Q: The target is a bacterial ACT domain-containing protein.

Target sequence: MNKNILIVSIKHRNRTAGLFQKSLTKWGCLIKTRIGIHDAVLDKCSDRGLIILELVGKKQDALKMYSEIRKIKDLKVKLVSIS

Starting minibinder: SDDWEELLEVIIKIFEAASPNAIIDITPVEEDGKPAIHIEFRSDDDDPEMRELLRQLGEVIAKIFGAPNAPIVITNYPEEKQ

Predicted complex (target, then binder):
């Protein structure tokens, strides 16, 4: 059993949110669960965020989504497969 | 360190328990000069198992960010009225 998890660290949330949100809308059928962690208060000047996505479907589709999202500037993206 | 493994374990349990299309948002806040972790979720059900898992998630996140005693406040958004 494989579970694919996409971990996205956003460095400049205000500048990148539009492109990232469009990507989430495009791939919405793959996303079962979203967890967002906002890193605003502990670092008063931070507009960083951490988003964790539970993906459904084939790993090939998860890899396509990963490849697109990692091209967006100021995102660090990791795809994790758990058996 | 083992904190990141603990984080993943709790997240996997949350994914197993969550209704489809659940959205969970965690916001570290400052209350009276002290850190706190606010967790907002939208789910079809507000069940005790999910709340306990979210509390565990908040505790692990607080530990990772250096505020292990931060209170964890969990709110489900109100259901749509009929």
């Amino acid at each position: 059993m494989n579970k694919n998890i996409l971990i996205v660290s956003i460095k400049h949330r205000n500048r990148t949110a539009g492109l990232f949100q469009k990507s989430l809308t495009k791939w919405g059928c793959l996303i079962k669960t979203r967890i967002g962690i906002h890193d605003a208060v502990l670092d008063k000047c931070s507009d960083r965020g951490l988003i964790i996505l539970e993906l459904v479907g084939k790993k090939q589709d998860a890899l396509k989504m990963y490849s697109e999202i990692r091209k967006i500037k100021d995102l660090k993206v990791k795809l994790v497969s758990i058996s | 360190s083992d904190d990141w493994e603990e984080l993943l374990e709790v997240i996997i349990k949350i994914f197993e328990a969550a209704s489809p299309n659940a959205i969970i948002d965690i916001t570290p806040v400052e209350e009276d000069g002290k850190p706190a972790i606010h967790i907002e979720f939208r789910s079809d059900d507000d069940d005790p198992e999910m709340r306990e898992l979210l509390r565990q998630l908040g505790e692990v996140i607080a530990k990772i960010f250096g505020a292990p005693n931060a209170p964890i406040v969990i709110t489900n958004y109100p259901e749509e009225k009929q």

A: Every structure and outcome discussed here is computed, with nothing measured in an experiment.

Q: What does I12L do in the binder's first helix?

A: I12 rests against target I82. Leucine is predicted to leave binding about the same, so the starting sequence remains the working design. L12 keeps that contact, and binder F65 gains one with target D39. These similarly sized hydrophobic residues seem interchangeable here.

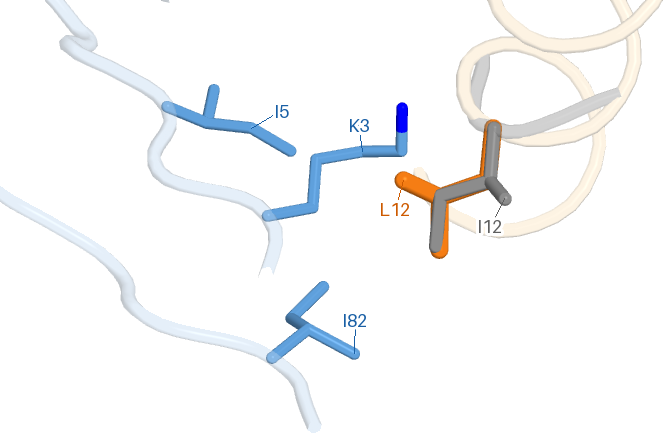
I12L is shown near target K3, I5 and I82, with the old side chain gray, the new one orange and target residues blue. Each close-up shows one of several predicted models, with close polar atoms joined by dashes; the description keeps to bonds found in a majority of the models.

Q: What about F65P, in the loop after the second helix?

A: F65 lies against target L42. The mutation is predicted to improve binding greatly, and this mutant becomes the working design. Proline only grazes L42, but binder W4 now reaches it. Binder I26 and I61 both gain target V41, with I61 leaving target I37. Proline's restricted backbone may shape the loop so that other hydrophobic side chains meet V41 and L42 more snugly.

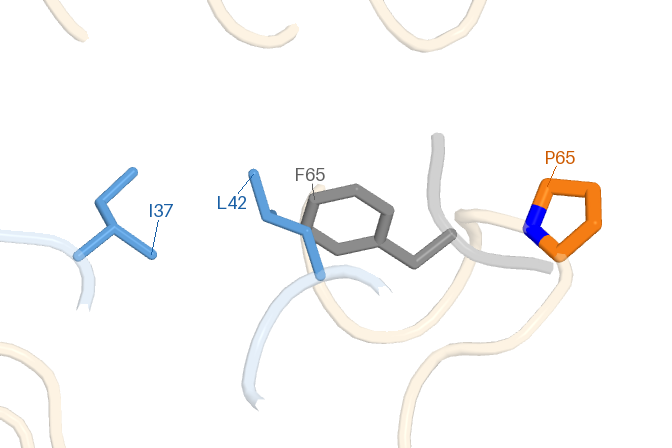
F65P is shown with target I37 and L42.

Q: How do L7R and D25E fare together?

A: L7, in the first helix, brushes target L42, while D25, in the first strand, lightly touches target G36 and H38. The pair is predicted to impair binding severely. No reliable bound arrangement emerges, so the new contacts are unknown. A charged arginine may suit the surroundings of L42 poorly, but either mutation could be responsible.

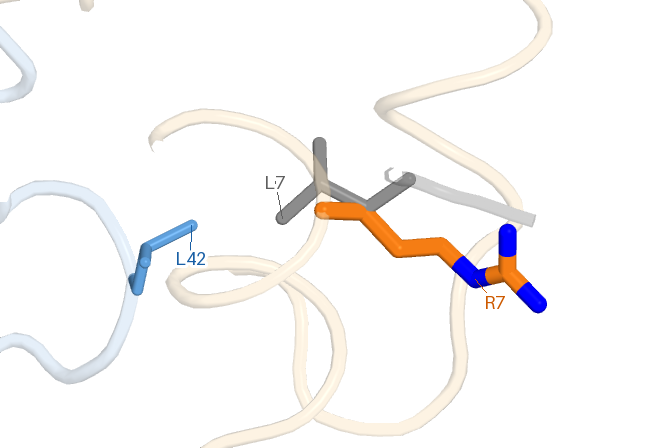
L7R is shown near target L42, with the mutant superimposed on the earlier design's pose.

Q: And I11L with P65W?

A: I11, in the first helix, sits against target I35 and I52, and P65 skims target L42. Predicted binding is greatly impaired. L11 keeps only I52, and the tryptophan hardly reaches target V41. Binder I26 loses V41, binder I61 loses L42, and the backbone hydrogen bond from binder G66 to target K44 disappears. Both helix and loop appear to fit less well, though their shares cannot be separated.

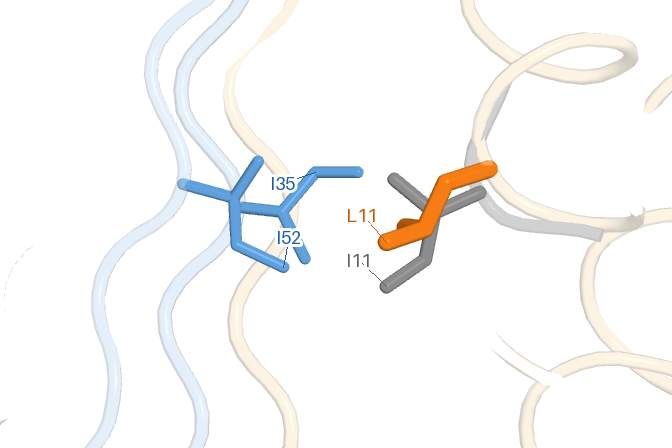
I11L is shown with target I35 and I52.

Q: What happens with I26N and A67G?

A: I26, in the first strand, forms backbone hydrogen bonds with target G36 and H38 and lays its side chain on target I37 and V41. Loop residue A67 has only glancing contact with target V41, L42 and D43. These mutations are predicted to impair binding sharply, leaving the binder's placement uncertain. Asparagine probably suits the hydrophobic patch poorly, and glycine may also loosen the loop.

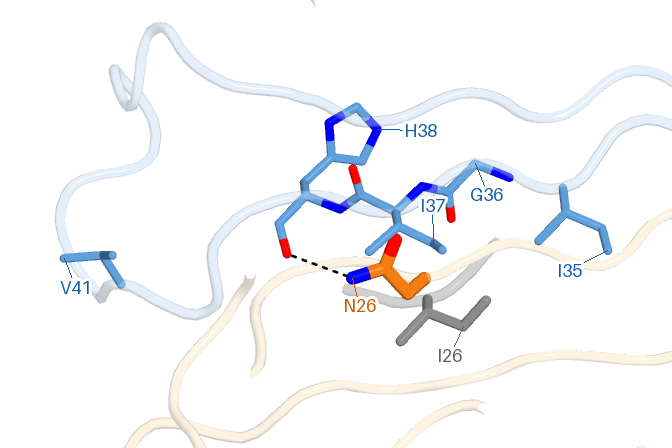
I26N is shown with target I35, G36, I37, H38 and V41.

Q: What about S19F and A22I, in the loop before the first strand?

A: S19 grazes target T33, and the backbone of A22 hydrogen-bonds to that of target R34. A large impairment of binding is predicted, with no dependable model of the complex. Two bulkier side chains could crowd the loop where it approaches the target, although neither is examined alone.

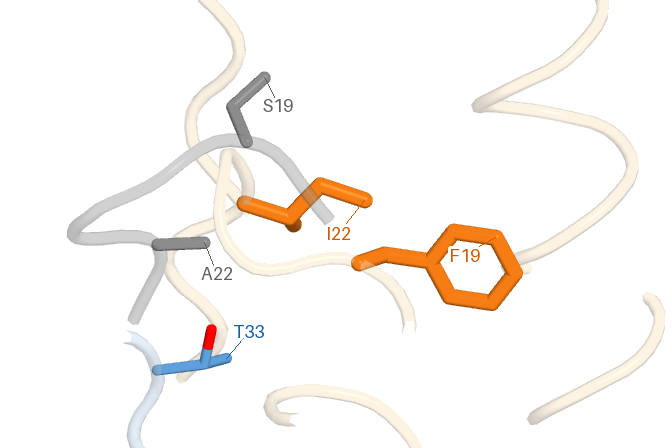
A22I and S19F are shown near target T33, with the mutant overlaid on the earlier design's pose.

Q: How does I26D with G66V turn out?

A: I26 pairs with the target backbone and covers target I37 and V41, while loop residue G66 bonds to the backbone of target K44. This mutant is predicted to impair binding heavily, and it cannot be placed with confidence. Burying a charge against hydrophobic residues is generally costly, and valine may resist a backbone shape that glycine allows. Either could explain the result.

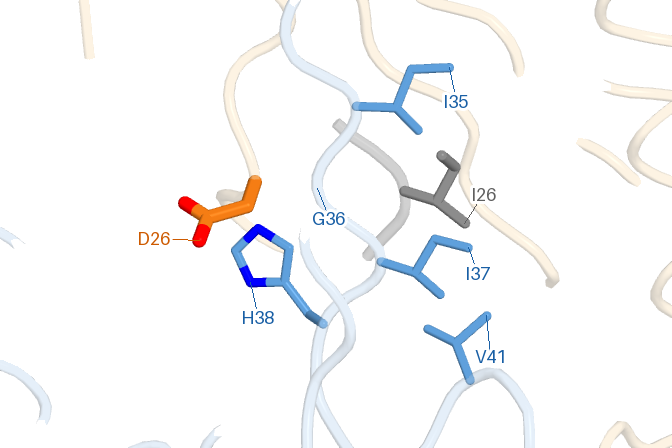
I26D is shown with target I35, G36, I37, H38 and V41, with the mutant superimposed on the earlier design's pose.

Q: What do I23T and T27I do in the first strand?

A: I23 leans on target R34, and T27 on target H38. Together they are predicted to improve binding, so both join F65P in the working design. Each new residue keeps the same partner, while binder I14 gains target I35 and binder D25 gains a hydrogen bond to H38. Threonine may better suit the polar arginine, and isoleucine may cover the histidine ring more fully, but the credit belongs to the pair.

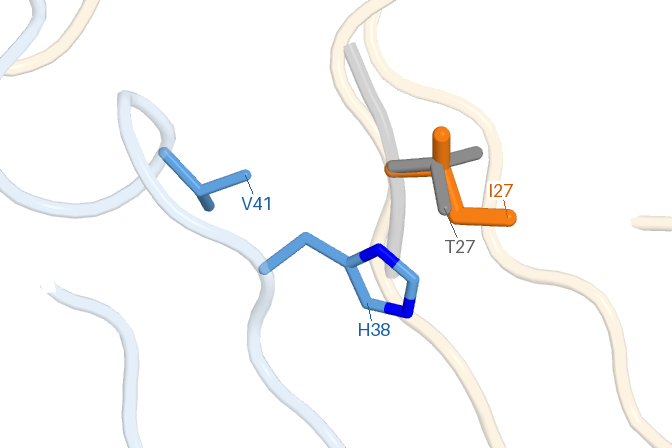
T27I is shown with target H38 and V41.

Q: And E30L, farther along that strand?

A: E30 has no consistent contact with the target. Leucine is predicted to impair binding greatly. It only brushes target L42, while binder I26 and P28 lose target V41 and binder I14 loses target I35. P28 picks up target H38, and binder I61 picks up target I37. The effect looks indirect, and the contacts do not reveal why this mutation shifts the fit.

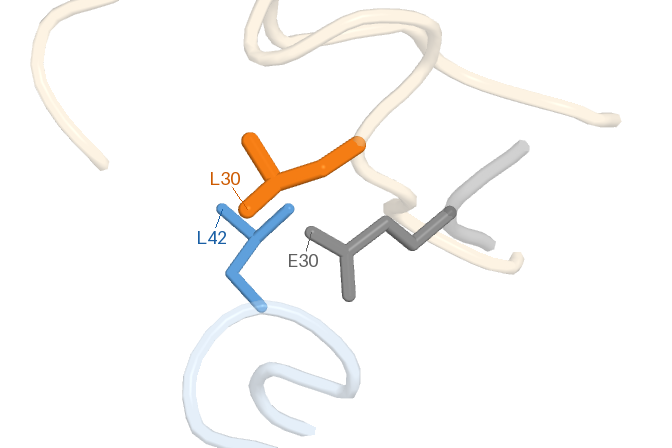
E30L is shown with target L42.

Q: What comes of N21G with A22V?

A: These loop residues make backbone hydrogen bonds, N21 to target K32 and A22 to target R34. The prediction is strongly impaired binding. Both bonds survive, V22 meets target T33, and binder A18 gains a backbone hydrogen bond to K32. However, binder I14 loses target I35, and binder I61 loses target V41 and L42. The local gains may come at the cost of hydrophobic packing farther away.

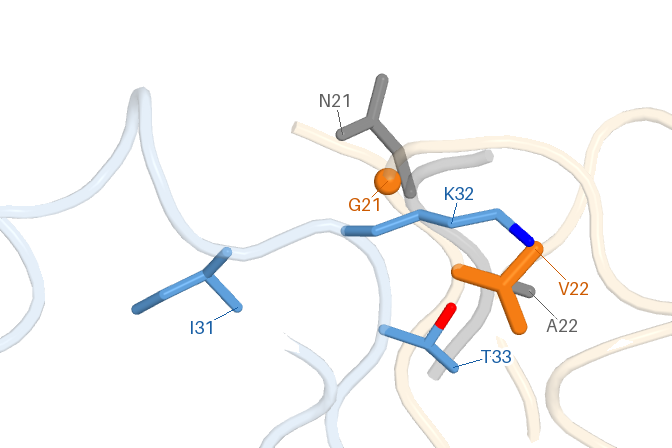
A22V and N21G are shown with target I31, K32 and T33.

Q: What does A22T do by itself?

A: A22 meets target R34 through its backbone. Threonine is predicted to impair binding severely. That bond persists and binder A18 again bonds to target K32, but binder I14 loses target I35, and binder I61 trades target V41 and L42 for I37. Isoleucine, valine and threonine all branch close to the backbone, so this position probably needs something as small as alanine.

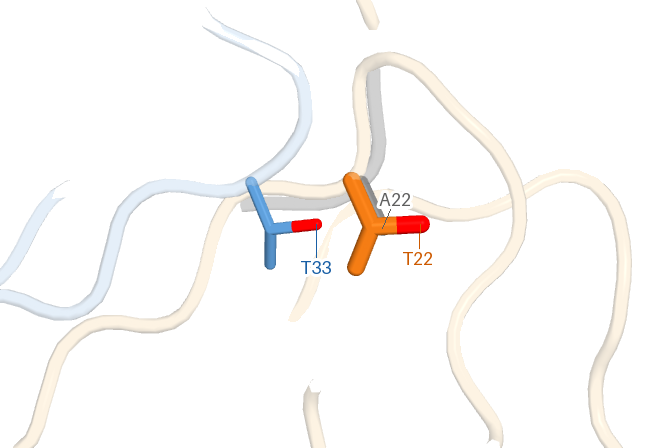
A22T is shown with target T33.

Q: How about P65K?

A: P65 makes only slight contact with target L42. Lysine is predicted to impair binding by a wide margin, even though it forms a salt bridge with target D39 and rests on L42. Binder I26 and I61 lose target V41, and binder I14 loses target I35. I61 returns to target I37, its partner when position 65 holds phenylalanine. Proline's effect on loop shape seems to matter more than direct contacts from this position.

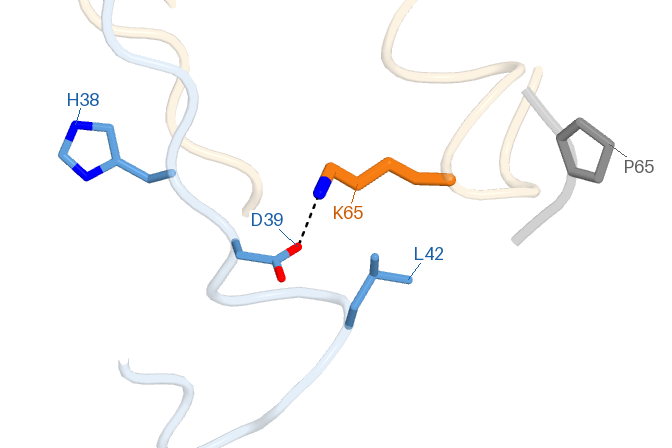
P65K is shown with target H38, D39 and L42, with the old binder overlaid on the new pose.

Q: What follows from P28I in the first strand?

A: P28 nestles against target V41. Modelled binding is greatly impaired. Unlike proline, isoleucine has a backbone NH to donate, and I28 forms backbone hydrogen bonds with target H38 and A40 while touching D39. Yet binder I26, I14 and P20 lose target V41, I35 and K32, respectively. Extending the strand pairing may pull the target loop out of a better hydrophobic fit.

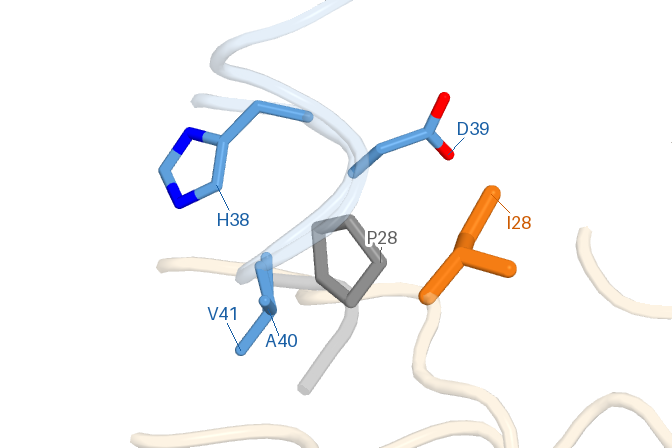
P28I is shown with target H38, D39, A40 and V41.

Q: And N21G alone?

A: N21 bonds to the backbone of target K32. Glycine is predicted to impair binding, though less than when A22V accompanies it. The bond remains, but binder I61 loses target V41. The local contacts do not explain this, although glycine may make the approach to the strand too flexible.

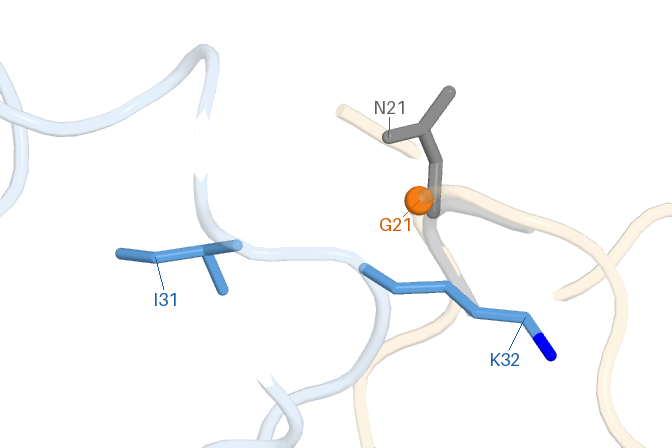
N21G is shown with target I31 and K32.

Q: What if I26V is combined with P65K?

A: The I26 side chain covers target I37 and V41, and P65 skims target L42. This combination is predicted to impair binding. V26 keeps its backbone bonds and I37, while K65 only brushes target H38 and D39. Binder positions 26, 28 and 61 all lose V41, a plausible cause. The setback is smaller than with P65K alone, so valine may partly offset the lysine, but its effect alongside P65 is unknown.

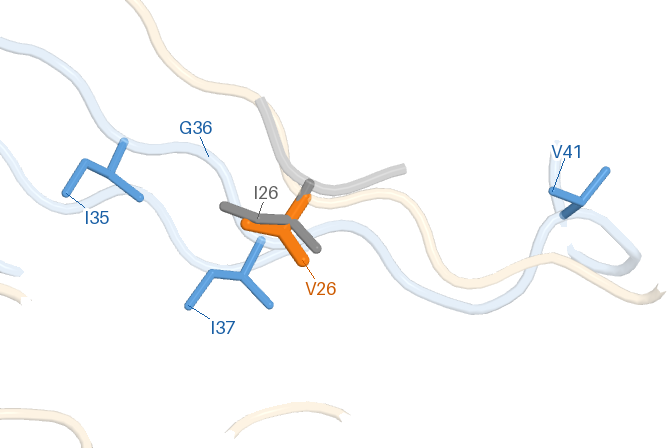
I26V is shown with target I35, G36, I37 and V41.

Q: What does P68A do in the loop after the second helix?

A: P68 lies against target V41 and K44. Alanine is predicted to impair binding substantially and has no lasting target contact. Binder I26 and I61 also lose V41, and binder I14 loses target I35. The proline ring likely provides both a packing surface and stiffness that positions other residues.

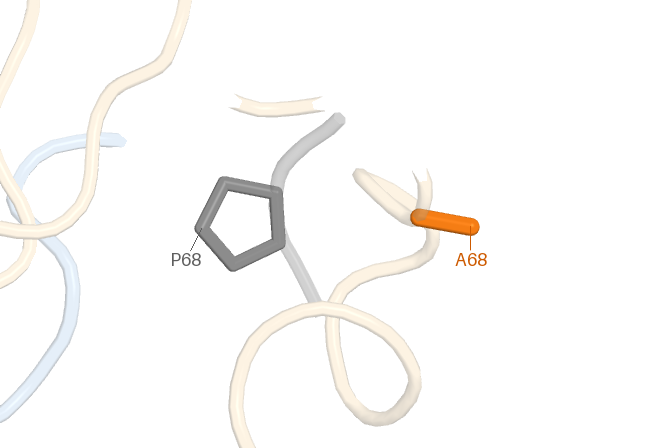
P68A is shown with the old binder superimposed on the new pose and no target residue near enough to draw.

Q: How does L8M fare with N21G?

A: L8, in the first helix, has no regular target partner, and N21 bonds to the backbone of target K32. The pair is predicted to impair binding, as N21G alone is. G21 keeps its bond, M8 just grazes target I7, and binder I64 gains target L42. Binder I61 loses target V41 and L42, and binder I14 loses target I35. Methionine apparently offers too little to make up for the glycine.

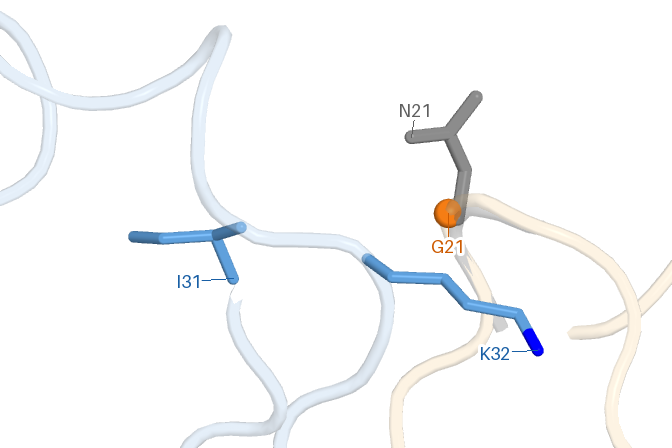
N21G is shown beside target I31 and K32.

Q: What about F15N with D25E?

A: F15, in the first helix, sits among target I5, T33, I35, I52 and E54. D25 touches and hydrogen-bonds to target H38. The mutations are predicted to impair binding drastically, and no trustworthy bound structure results. A small polar asparagine probably cannot replace the ring on this largely hydrophobic patch. D25E may contribute too, since both mutants containing it fare badly, but it never appears alone.

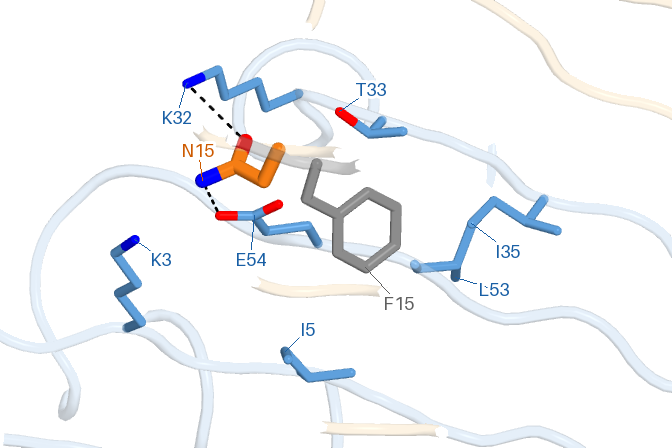
F15N is shown with target K3, I5, K32, T33, I35, L53 and E54.

Q: Which design comes out best overall?

A: The working design carrying F65P, I23T and T27I is predicted to bind far better than the start, and its interface is modelled with confidence.

Its sequence is: SDDWEELLEVIIKIFEAASPNATIDIIPVEEDGKPAIHIEFRSDDDDPEMRELLRQLGEVIAKIPGAPNAPIVITNYPEEKQ

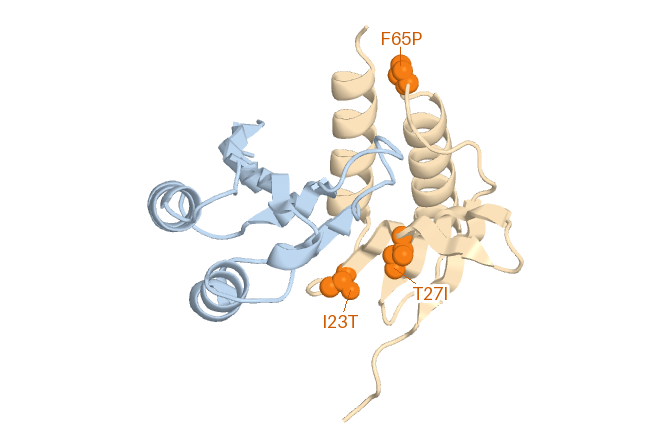
The whole final complex is shown with the target pale blue, the binder pale orange and the side chains that differ from the start as orange spheres.

Q: What does this target want from a binder?

A: The predictions favor backbone pairing along target K32, R34, G36 and H38, supplied by binder N21, A22, I24 and I26. They prefer asparagine over glycine at 21 and a small alanine at 22. T23 and I27 are favored as a pair, with D25 hydrogen-bonding to target H38.

They also favor hydrophobic cover beside that strand. Binder I11, I14 and the aromatic F15 cover the patch around target I35 and I52, and either isoleucine or leucine at 12 meets target I82. Binder I26, P28, I61 and P68 gather around target V41, with I61 also on L42. Proline at 65 appears to shape the binder loop, where G66 bonds to target K44.

The predictions argue against branched residues at 22, leucine at 30 and replacing the prolines at 28, 65 or 68. Polar residues at 15 and 26 also look unfavorable, though that evidence comes from paired mutations. An added salt bridge or hydrogen bond is not expected to improve binding if it costs the packing around target I35 and V41.